Researcher: The target is a GON domain-containing protein from candidate division MSBL1.

Target sequence: MIMPEVDNLAPCGIYCPGCIVYKASDNEKLAEKLAENMGVDSDDVHCDGCRAEEGKIDFLSMESKCETYKCVEEKGLEFCSKCEDFPCSRLYTFRNSPQPHNSKMMNLTLMDKKGLDWLMDNIEELTELYYFGDKPHGGDKLEL

Starting minibinder: SLAREIIEAMRENNRKFYERESRRIEERGDDPEARERLDRIFREFNEWLDEASEDLRAEGLLQ

In silico complex, binder last:
Amino acid sequence: MIMPEVDNLAPCGIYCPGCIVYKASDNEKLAEKLAENMGVDSDDVHCDGCRAEEGKIDFLSMESKCETYKCVEEKGLEFCSKCEDFPCSRLYTFRNSPQPHNSKMMNLTLMDKKGLDWLMDNIEELTELYYFGDKPHGGDKLEL
Amino acid sequence: SLAREIIEAMRENNRKFYERESRRIEERGDDPEARERLDRIFREFNEWLDEASEDLRAEGLLQ
Repeated sequence: MIMPEVDNLAPCGIYCPGCIVYKASDNEKLAEKLAENMGVDSDDVHCDGCRAEEGKIDFLSMESKCETYKCVEEKGLEFCSKCEDFPCSRLYTFRNSPQPHNSKMMNLTLMDKKGLDWLMDNIEELTELYYFGDKPHGGDKLEL
Repeated sequence: SLAREIIEAMRENNRKFYERESRRIEERGDDPEARERLDRIFREFNEWLDEASEDLRAEGLLQ
């Protein structure tokens, strides 16, 4: 079990080690499956985490930084939960969204209510809770 | 339980969001399009919370 580190928690609340793209960086078979589904080269499937990538993931052909990451960076915040406008509409992921990442609001809400130390102590269990079942409760679907 | 704490906290935050943004719309003067977007966000997230709660209950993770 990898010890959770705060740098692995994105400013928007995503726990990057729970992300299928992050996991694919160290798993060739998973990277090949993602690459096939996305029409990219499996050698290009890589993510070191949102903070390390500074909000822009190369193989996703993003035209610009994630707008949430850019906002947090411009405001000088460590997490969106520290913003005076939290909770914010940028954090809402809807059931018919291409990327239903409701784990953002879940993690940021728990950080605000129970503290960062508590969140990091429990983040692995929470991540398992978010990703299992028939519906994407807070993470990426394996099926892409 | 942890699942209950998550769901309850998320509902509280959704309510806070709705109340704050409703107040801001009213302060700027009524804007029906802004009101409709806000109502949709609130409704859709509550629907998602309802579905998540039912899934967690069916899995024995929520009472």

Modeller: Every structure and outcome here is predicted; none comes from measurement.

Researcher: The first mutant carries R20W and W48L. Binder R20 hydrogen-bonds to the target's loop backbone at D85, F86 and P87, while W48 rests against target N102, M106 and H137. Keep, cut, or indifferent?

Modeller: Cut; predicted binding worsens, so the starting design remains the current lead. The mutant has no reliable placement. Tryptophan probably cannot reproduce arginine's hydrogen bonds, and leucine fills less space than tryptophan, but either could be responsible.

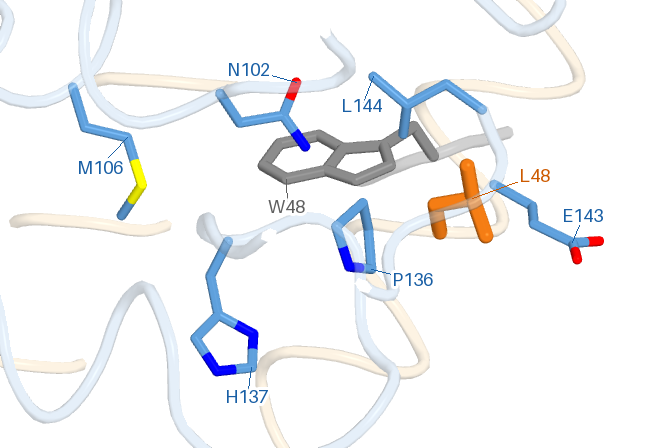
Binder W48L is shown near target N102, M106 and H137, with the old side chain gray, the new one orange and target residues blue. Dashes in these pictures mark polar contacts in a single prediction; the discussion ignores those that don't recur across predictions.

Researcher: Binder L2 touches target W118 and L126, and E51 forms a salt bridge with target R95. Is binding preserved with L2F and E51Q?

Modeller: Yes, essentially preserved in the prediction, and neither is adopted. F2 lies against target K114 and W118, while Q51 has no lasting contact, suggesting that the salt bridge contributes little.

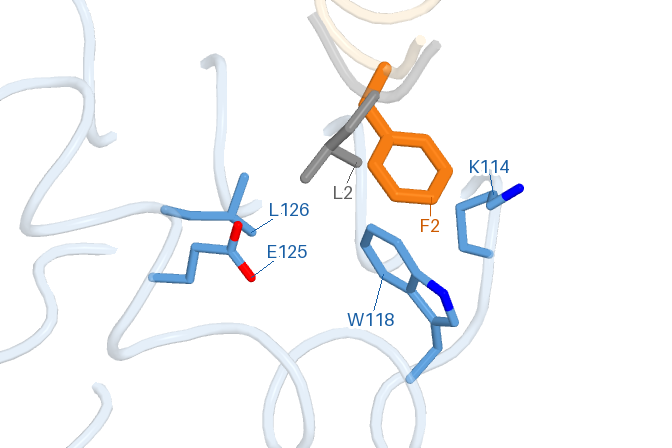
Binder L2F is shown with target K114, W118, E125 and L126.

Researcher: Next, L2M alters that same position, and I41V shortens a second-helix residue touching target Y92 and F94. Would this mutant outcompete the current lead?

Modeller: Plausibly not; they look evenly matched as modelled, so the lead stands. M2 meets target K114 and W118, and V41 retains only Y92. Both positions seem to allow some hydrophobic variation.

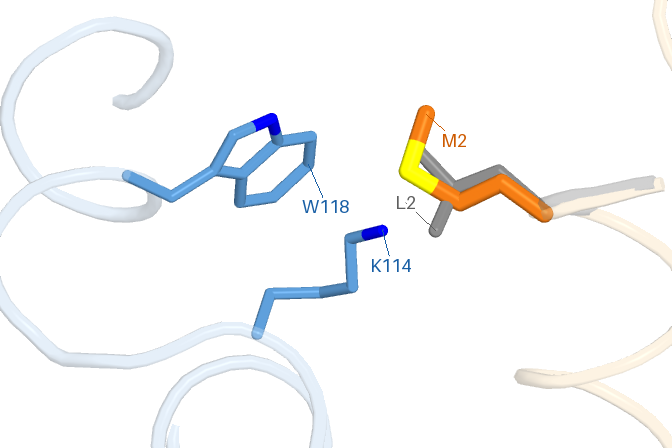
Binder L2M appears beside target K114 and W118, with the old binder laid onto the new pose.

Researcher: What's the verdict on L2R with R20I, replacing the leucine beside target W118 and the arginine bonded to the target's loop?

Modeller: Unfavourable, with weaker predicted binding and no dependable pose. Isoleucine's side chain cannot donate hydrogen bonds, and a charge may suit position 2's hydrophobic surroundings poorly.

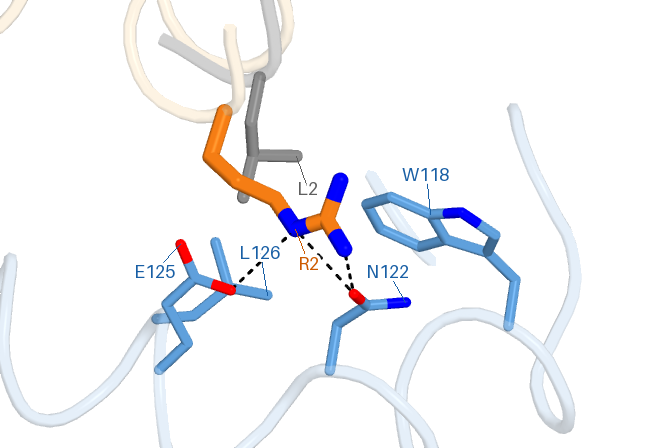
Binder L2R is shown with target W118, N122, E125 and L126.

Researcher: Give me a call on L2I with R20A, at those same two contact sites: keep, cut, or indifferent?

Modeller: Cut; computed binding worsens, and the placement is again uncertain. Since L2I is conservative, I suspect the loss of arginine's backbone bonds, although this pair doesn't isolate it.

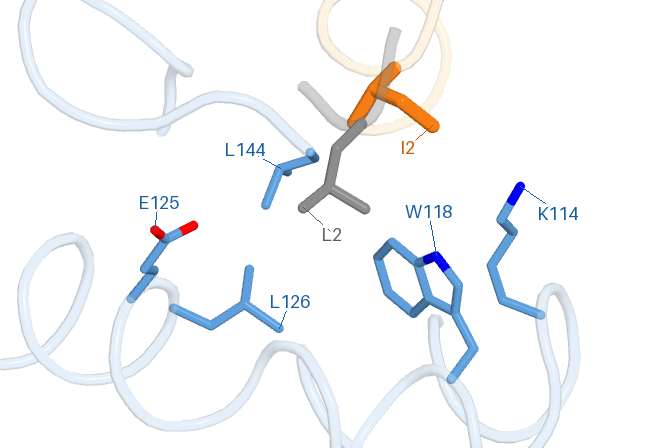
Binder L2I is shown near target K114, W118 and L126.

Researcher: Binder E47 only grazes target R95, the salt-bridge partner of E51. Is binding preserved with E47V and E51Q?

Modeller: Yes, it is predicted to be essentially preserved, and the lead stays. V47 makes no steady contact, and Q51 just brushes target K135. Again, pairing a charge with R95 looks dispensable, perhaps because water competes for exposed charges.

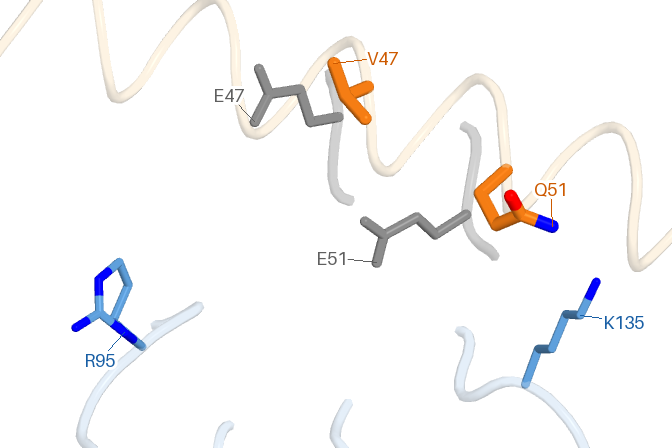
Binder E51Q and E47V are shown with target R95 and K135.

Researcher: Late in the binder's second helix, A52 scarcely reaches target H137, and L56 has no stable contact. Would A52V with L56F outcompete the current lead?

Modeller: Yes, plausibly it would; predicted binding improves, and both substitutions enter the lead. V52 and F56 both settle against H137, so the larger hydrophobic side chains probably fill spare room, though I can't divide the credit. Elsewhere, binder L2 gains target N122 and E125, and binder N13 switches its hydrogen bond from target T109 to Y92.

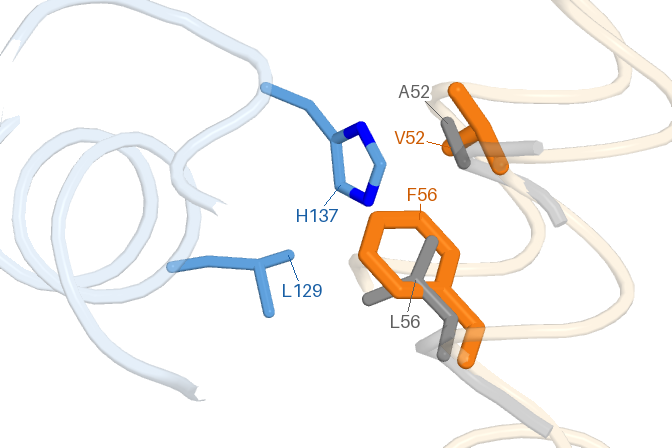
Binder L56F and A52V are shown with target L129 and H137.

Researcher: In this lead, E5 forms a salt bridge with target K114, and W48 contacts target F94, N102 and M106. What's the verdict on E5D with W48V?

Modeller: Unfavourable, with far weaker predicted binding. D5 keeps the salt bridge, but V48 trades tryptophan's partners for target H137. Losing the broad aromatic surface is the likelier cause.

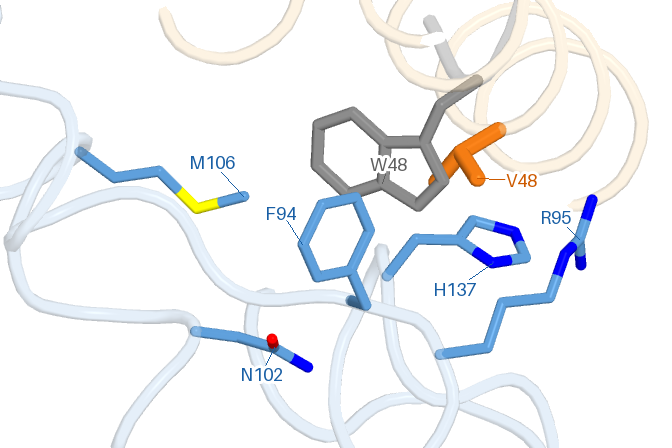
Binder W48V is shown among target F94, N102, M106 and H137.

Researcher: Binder I6 nestles among target M106, L126, L129 and Y130, while A9 skims target T109, L110 and K113. Keep, cut, or indifferent on I6F with A9M?

Modeller: Cut; modelled binding worsens. F6 touches target M106 and L110, and M9 reaches K113, while binder L2 loses target N122, E125 and L126. The added bulk may keep this end of the helix from seating closely.

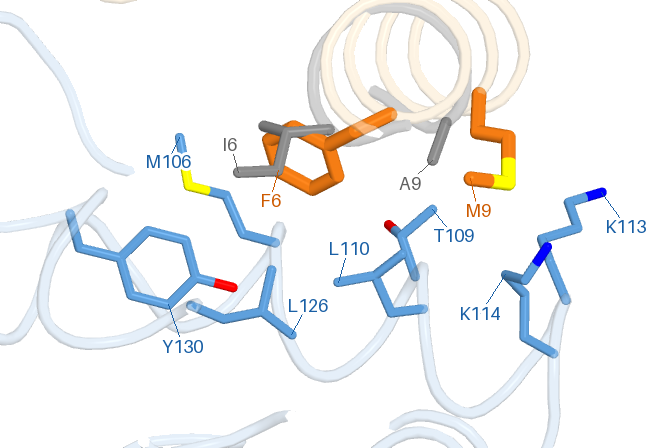
Binder I6F and A9M are shown near target M106, L110, K113 and L126.

Researcher: Binder E5 pairs with target K114, and N14 lightly touches target Y92. Is binding preserved with E5K and N14D?

Modeller: No, it's predicted to be reduced. D14 hydrogen-bonds to Y92, but binder N13 stops doing so. K5 still touches K114, without the salt bridge, and repulsion between the lysines may contribute.

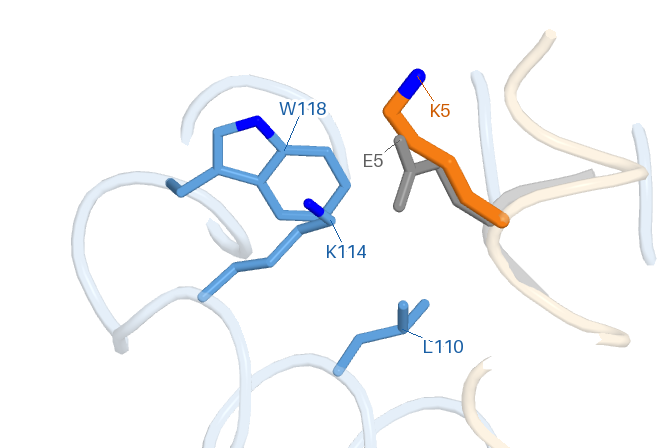
Binder E5K is shown with target L110, K114 and W118.

Researcher: Binder I6 occupies the hydrophobic patch around target M106, and R20 holds the target's loop backbone. Would I6G with R20W outcompete the current lead?

Modeller: No, it is predicted to lose by a wide margin, and no trustworthy pose emerges. Glycine removes the packing side chain and tends to destabilize helices, while tryptophan lacks arginine's array of donors, so two anchors may fail together.

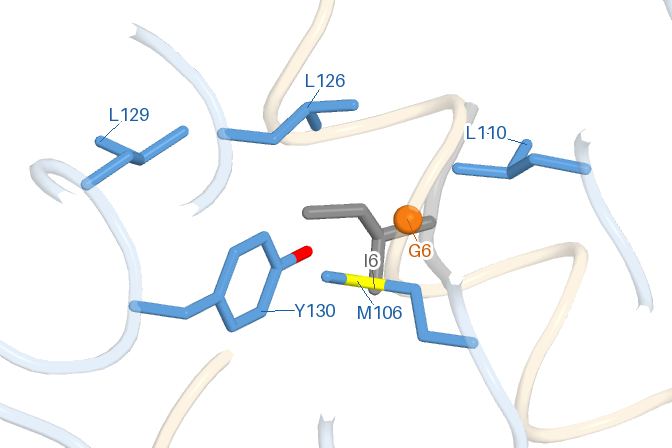
Binder I6G is shown among target M106, L126, L129 and Y130.

Researcher: Binder F17 lies against target P87, S89 and Y92, and L61, in the binder's tail, grazes target L129. What's the verdict on F17L with L61Q?

Modeller: Unfavourable, with weaker computed binding. L17 keeps the same partners and Q61 rests against L129, so the contacts don't explain the decline.

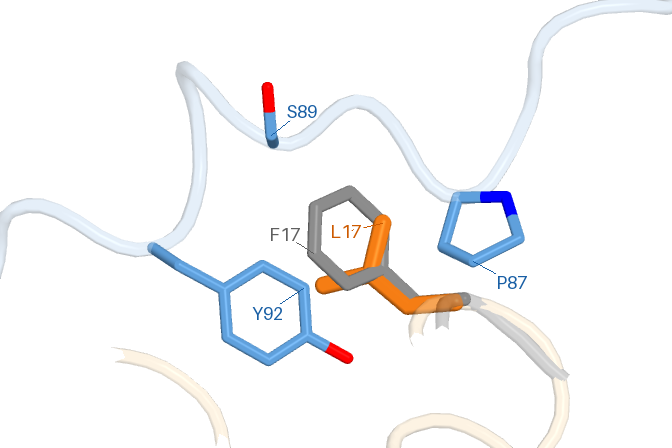
Binder F17L is shown with target P87, S89 and Y92.

Researcher: Binder W48 covers target F94, N102 and M106, and F56 meets target H137. Give me a call on W48K with F56I.

Modeller: Cut; predicted binding worsens sharply. K48 only brushes target P100 and N102, and I56 hardly reaches target L129. Neither a flexible, charged chain nor a smaller branched one seems to replace the packing of these rings.

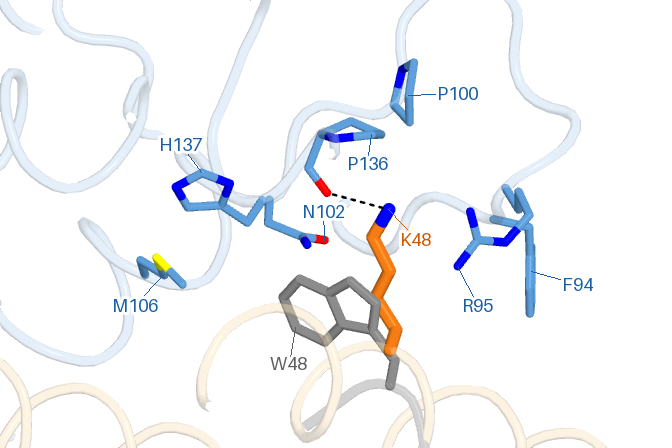
Binder W48K is shown near target F94, P100, N102 and M106.

Researcher: Binder F45 contacts target Y92 and F94, and I6 sits in the target's M106 patch. Is binding preserved with I6K and F45L?

Modeller: No, it's greatly reduced in the prediction, with no reliable pose to inspect. Burying lysine among hydrophobic residues is probably costly, and losing the ring at 45 may add to that.

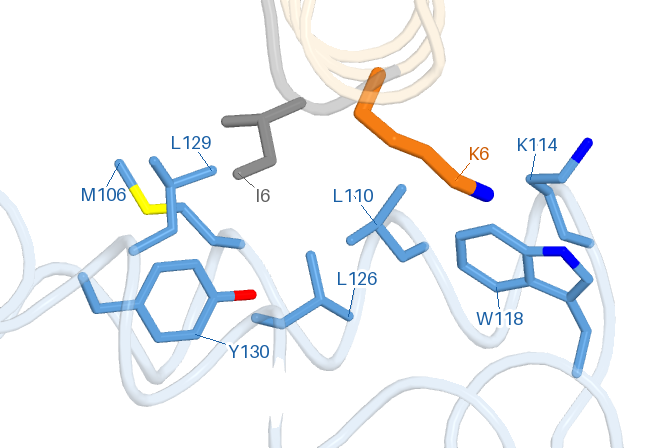
Binder I6K appears near target M106, L126, L129 and Y130, with the mutant laid onto the earlier design's pose.

Researcher: I6M puts an uncharged side chain in that patch, and E59I replaces a binder residue with no steady target contact. Would this mutant outcompete the current lead?

Modeller: No, as modelled it would plausibly lose. I59 remains out of steady contact, while M6 touches target M106 and L110 but misses L126, L129 and Y130, as phenylalanine did. Isoleucine's branched shape may matter, though E59I could also contribute.

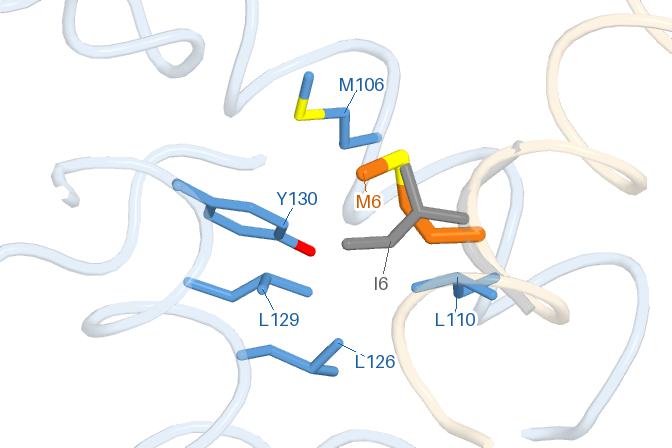
Binder I6M is shown with target M106, L110, L126, L129 and Y130.

Researcher: What's the verdict on A9G with R20Y? Binder A9 skims target T109, L110 and K113, and R20 bonds to the target backbone from D85 to P87.

Modeller: Unfavourable, with much weaker binding expected. Y20 merely grazes target E84, F86 and P87, without the backbone bonds, and G9 just reaches T109. Every mutant replacing R20 so far fares worse, which points to those bonds, though glycine may also loosen the helix.

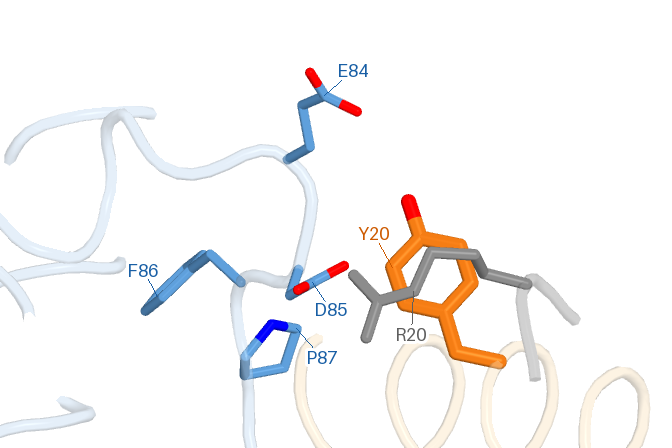
Binder R20Y is shown with target E84, D85, F86 and P87.

Researcher: Binder M10 presses against target M105, M106 and T109. Binder D55 touches target K135 and hydrogen-bonds to H137. Keep, cut, or indifferent on M10H with D55N?

Modeller: Cut; computed binding is far worse. H10 keeps its neighbours and adds hydrogen bonds to target T109 and the M105 and M106 backbone, while N55 loses steady contact. The new bonds may not repay burying a polar ring, and removing the charge near K135 could also hurt.

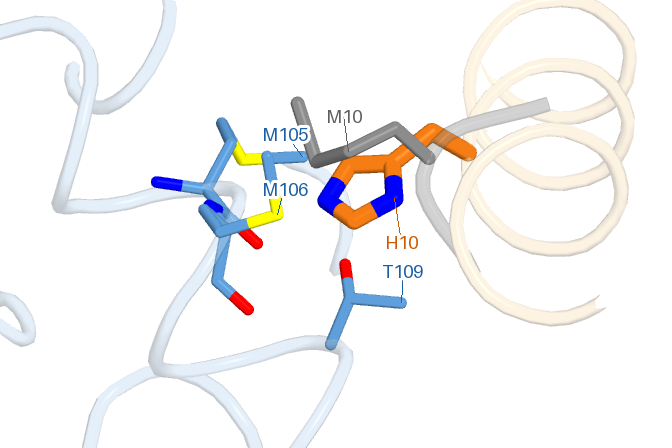
Binder M10H is shown with target M105, M106 and T109.

Researcher: Binder N13 touches target P87 and T109 and hydrogen-bonds to Y92, while F56 leans on target H137. Is binding preserved with N13A and F56L?

Modeller: No, predicted binding is reduced. A13 makes only glancing contact with target P87, Y92, M105 and T109, and L56 leaves H137, just brushing L129. Lost ring packing is a plausible cause, but I can't separate it from the change at 13.

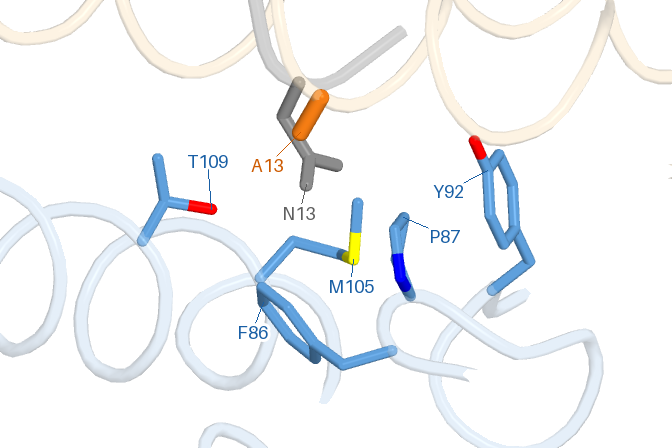
Binder N13A is shown near target P87, Y92, M105 and T109.

Researcher: N13G replaces that same asparagine, and W48Y changes the ring against target F94, N102 and M106. Would this mutant outcompete the current lead?

Modeller: Yes, plausibly it would; modelled binding improves, and both are carried forward. Y48 lies against target F94 and R95 and hydrogen-bonds to N102. G13 makes little contact, but binder A9 now sits against target T109 and K113, and binder F45 gains target M105. Tyrosine may suit this partly polar site, and glycine may allow a closer approach, but neither is tested alone.

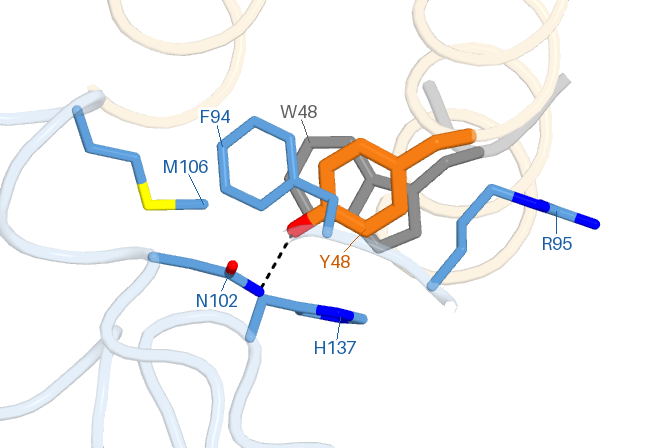
Binder W48Y is shown near target F94, R95 and N102.

Researcher: Which design is best overall?

Modeller: The one carrying N13G, W48Y, A52V and L56F. It is predicted to bind far better than the start, and its interface is modelled with confidence.

Final sequence: SLAREIIEAMREGNRKFYERESRRIEERGDDPEARERLDRIFREFNEYLDEVSEDFRAEGLLQ

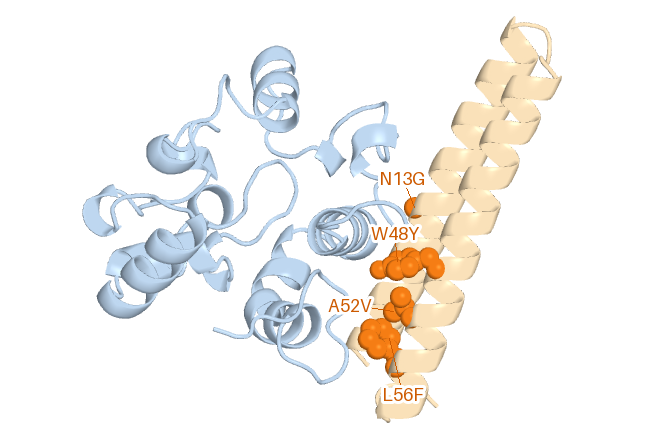
The final complex shows the target in pale blue and the binder in pale orange, with side chains that differ from the start as orange spheres.

Researcher: What does this target want from a binder?

Modeller: On the binder's first helix, the predictions favour isoleucine at 6 against target M106, L126 and Y130, methionine at 10 against M105 and M106, and arginine at 20 for the backbone of D85 to P87. They also lean toward an acid at 5 for target K114, alanine at 9, and phenylalanine at 17 beside target P87 and Y92.

On the second helix, they favour aromatic rings at 45 and 48 around target F94, with tyrosine at 48 doing best alongside glycine at 13. Valine at 52, aspartate at 55 and phenylalanine at 56 gather around target H137, with the aspartate also pairing with K135. Binder positions 2 and 41 accept some hydrophobic alternatives, and the charges at 47 and 51 appear optional.

The predictions discourage replacing R20, putting a nonaromatic residue at 48 or 56, introducing polarity at 6 or 10, reversing the charge at 5, and crowding 6 and 9. Because the substitutions come in pairs, each single-position preference remains an inference.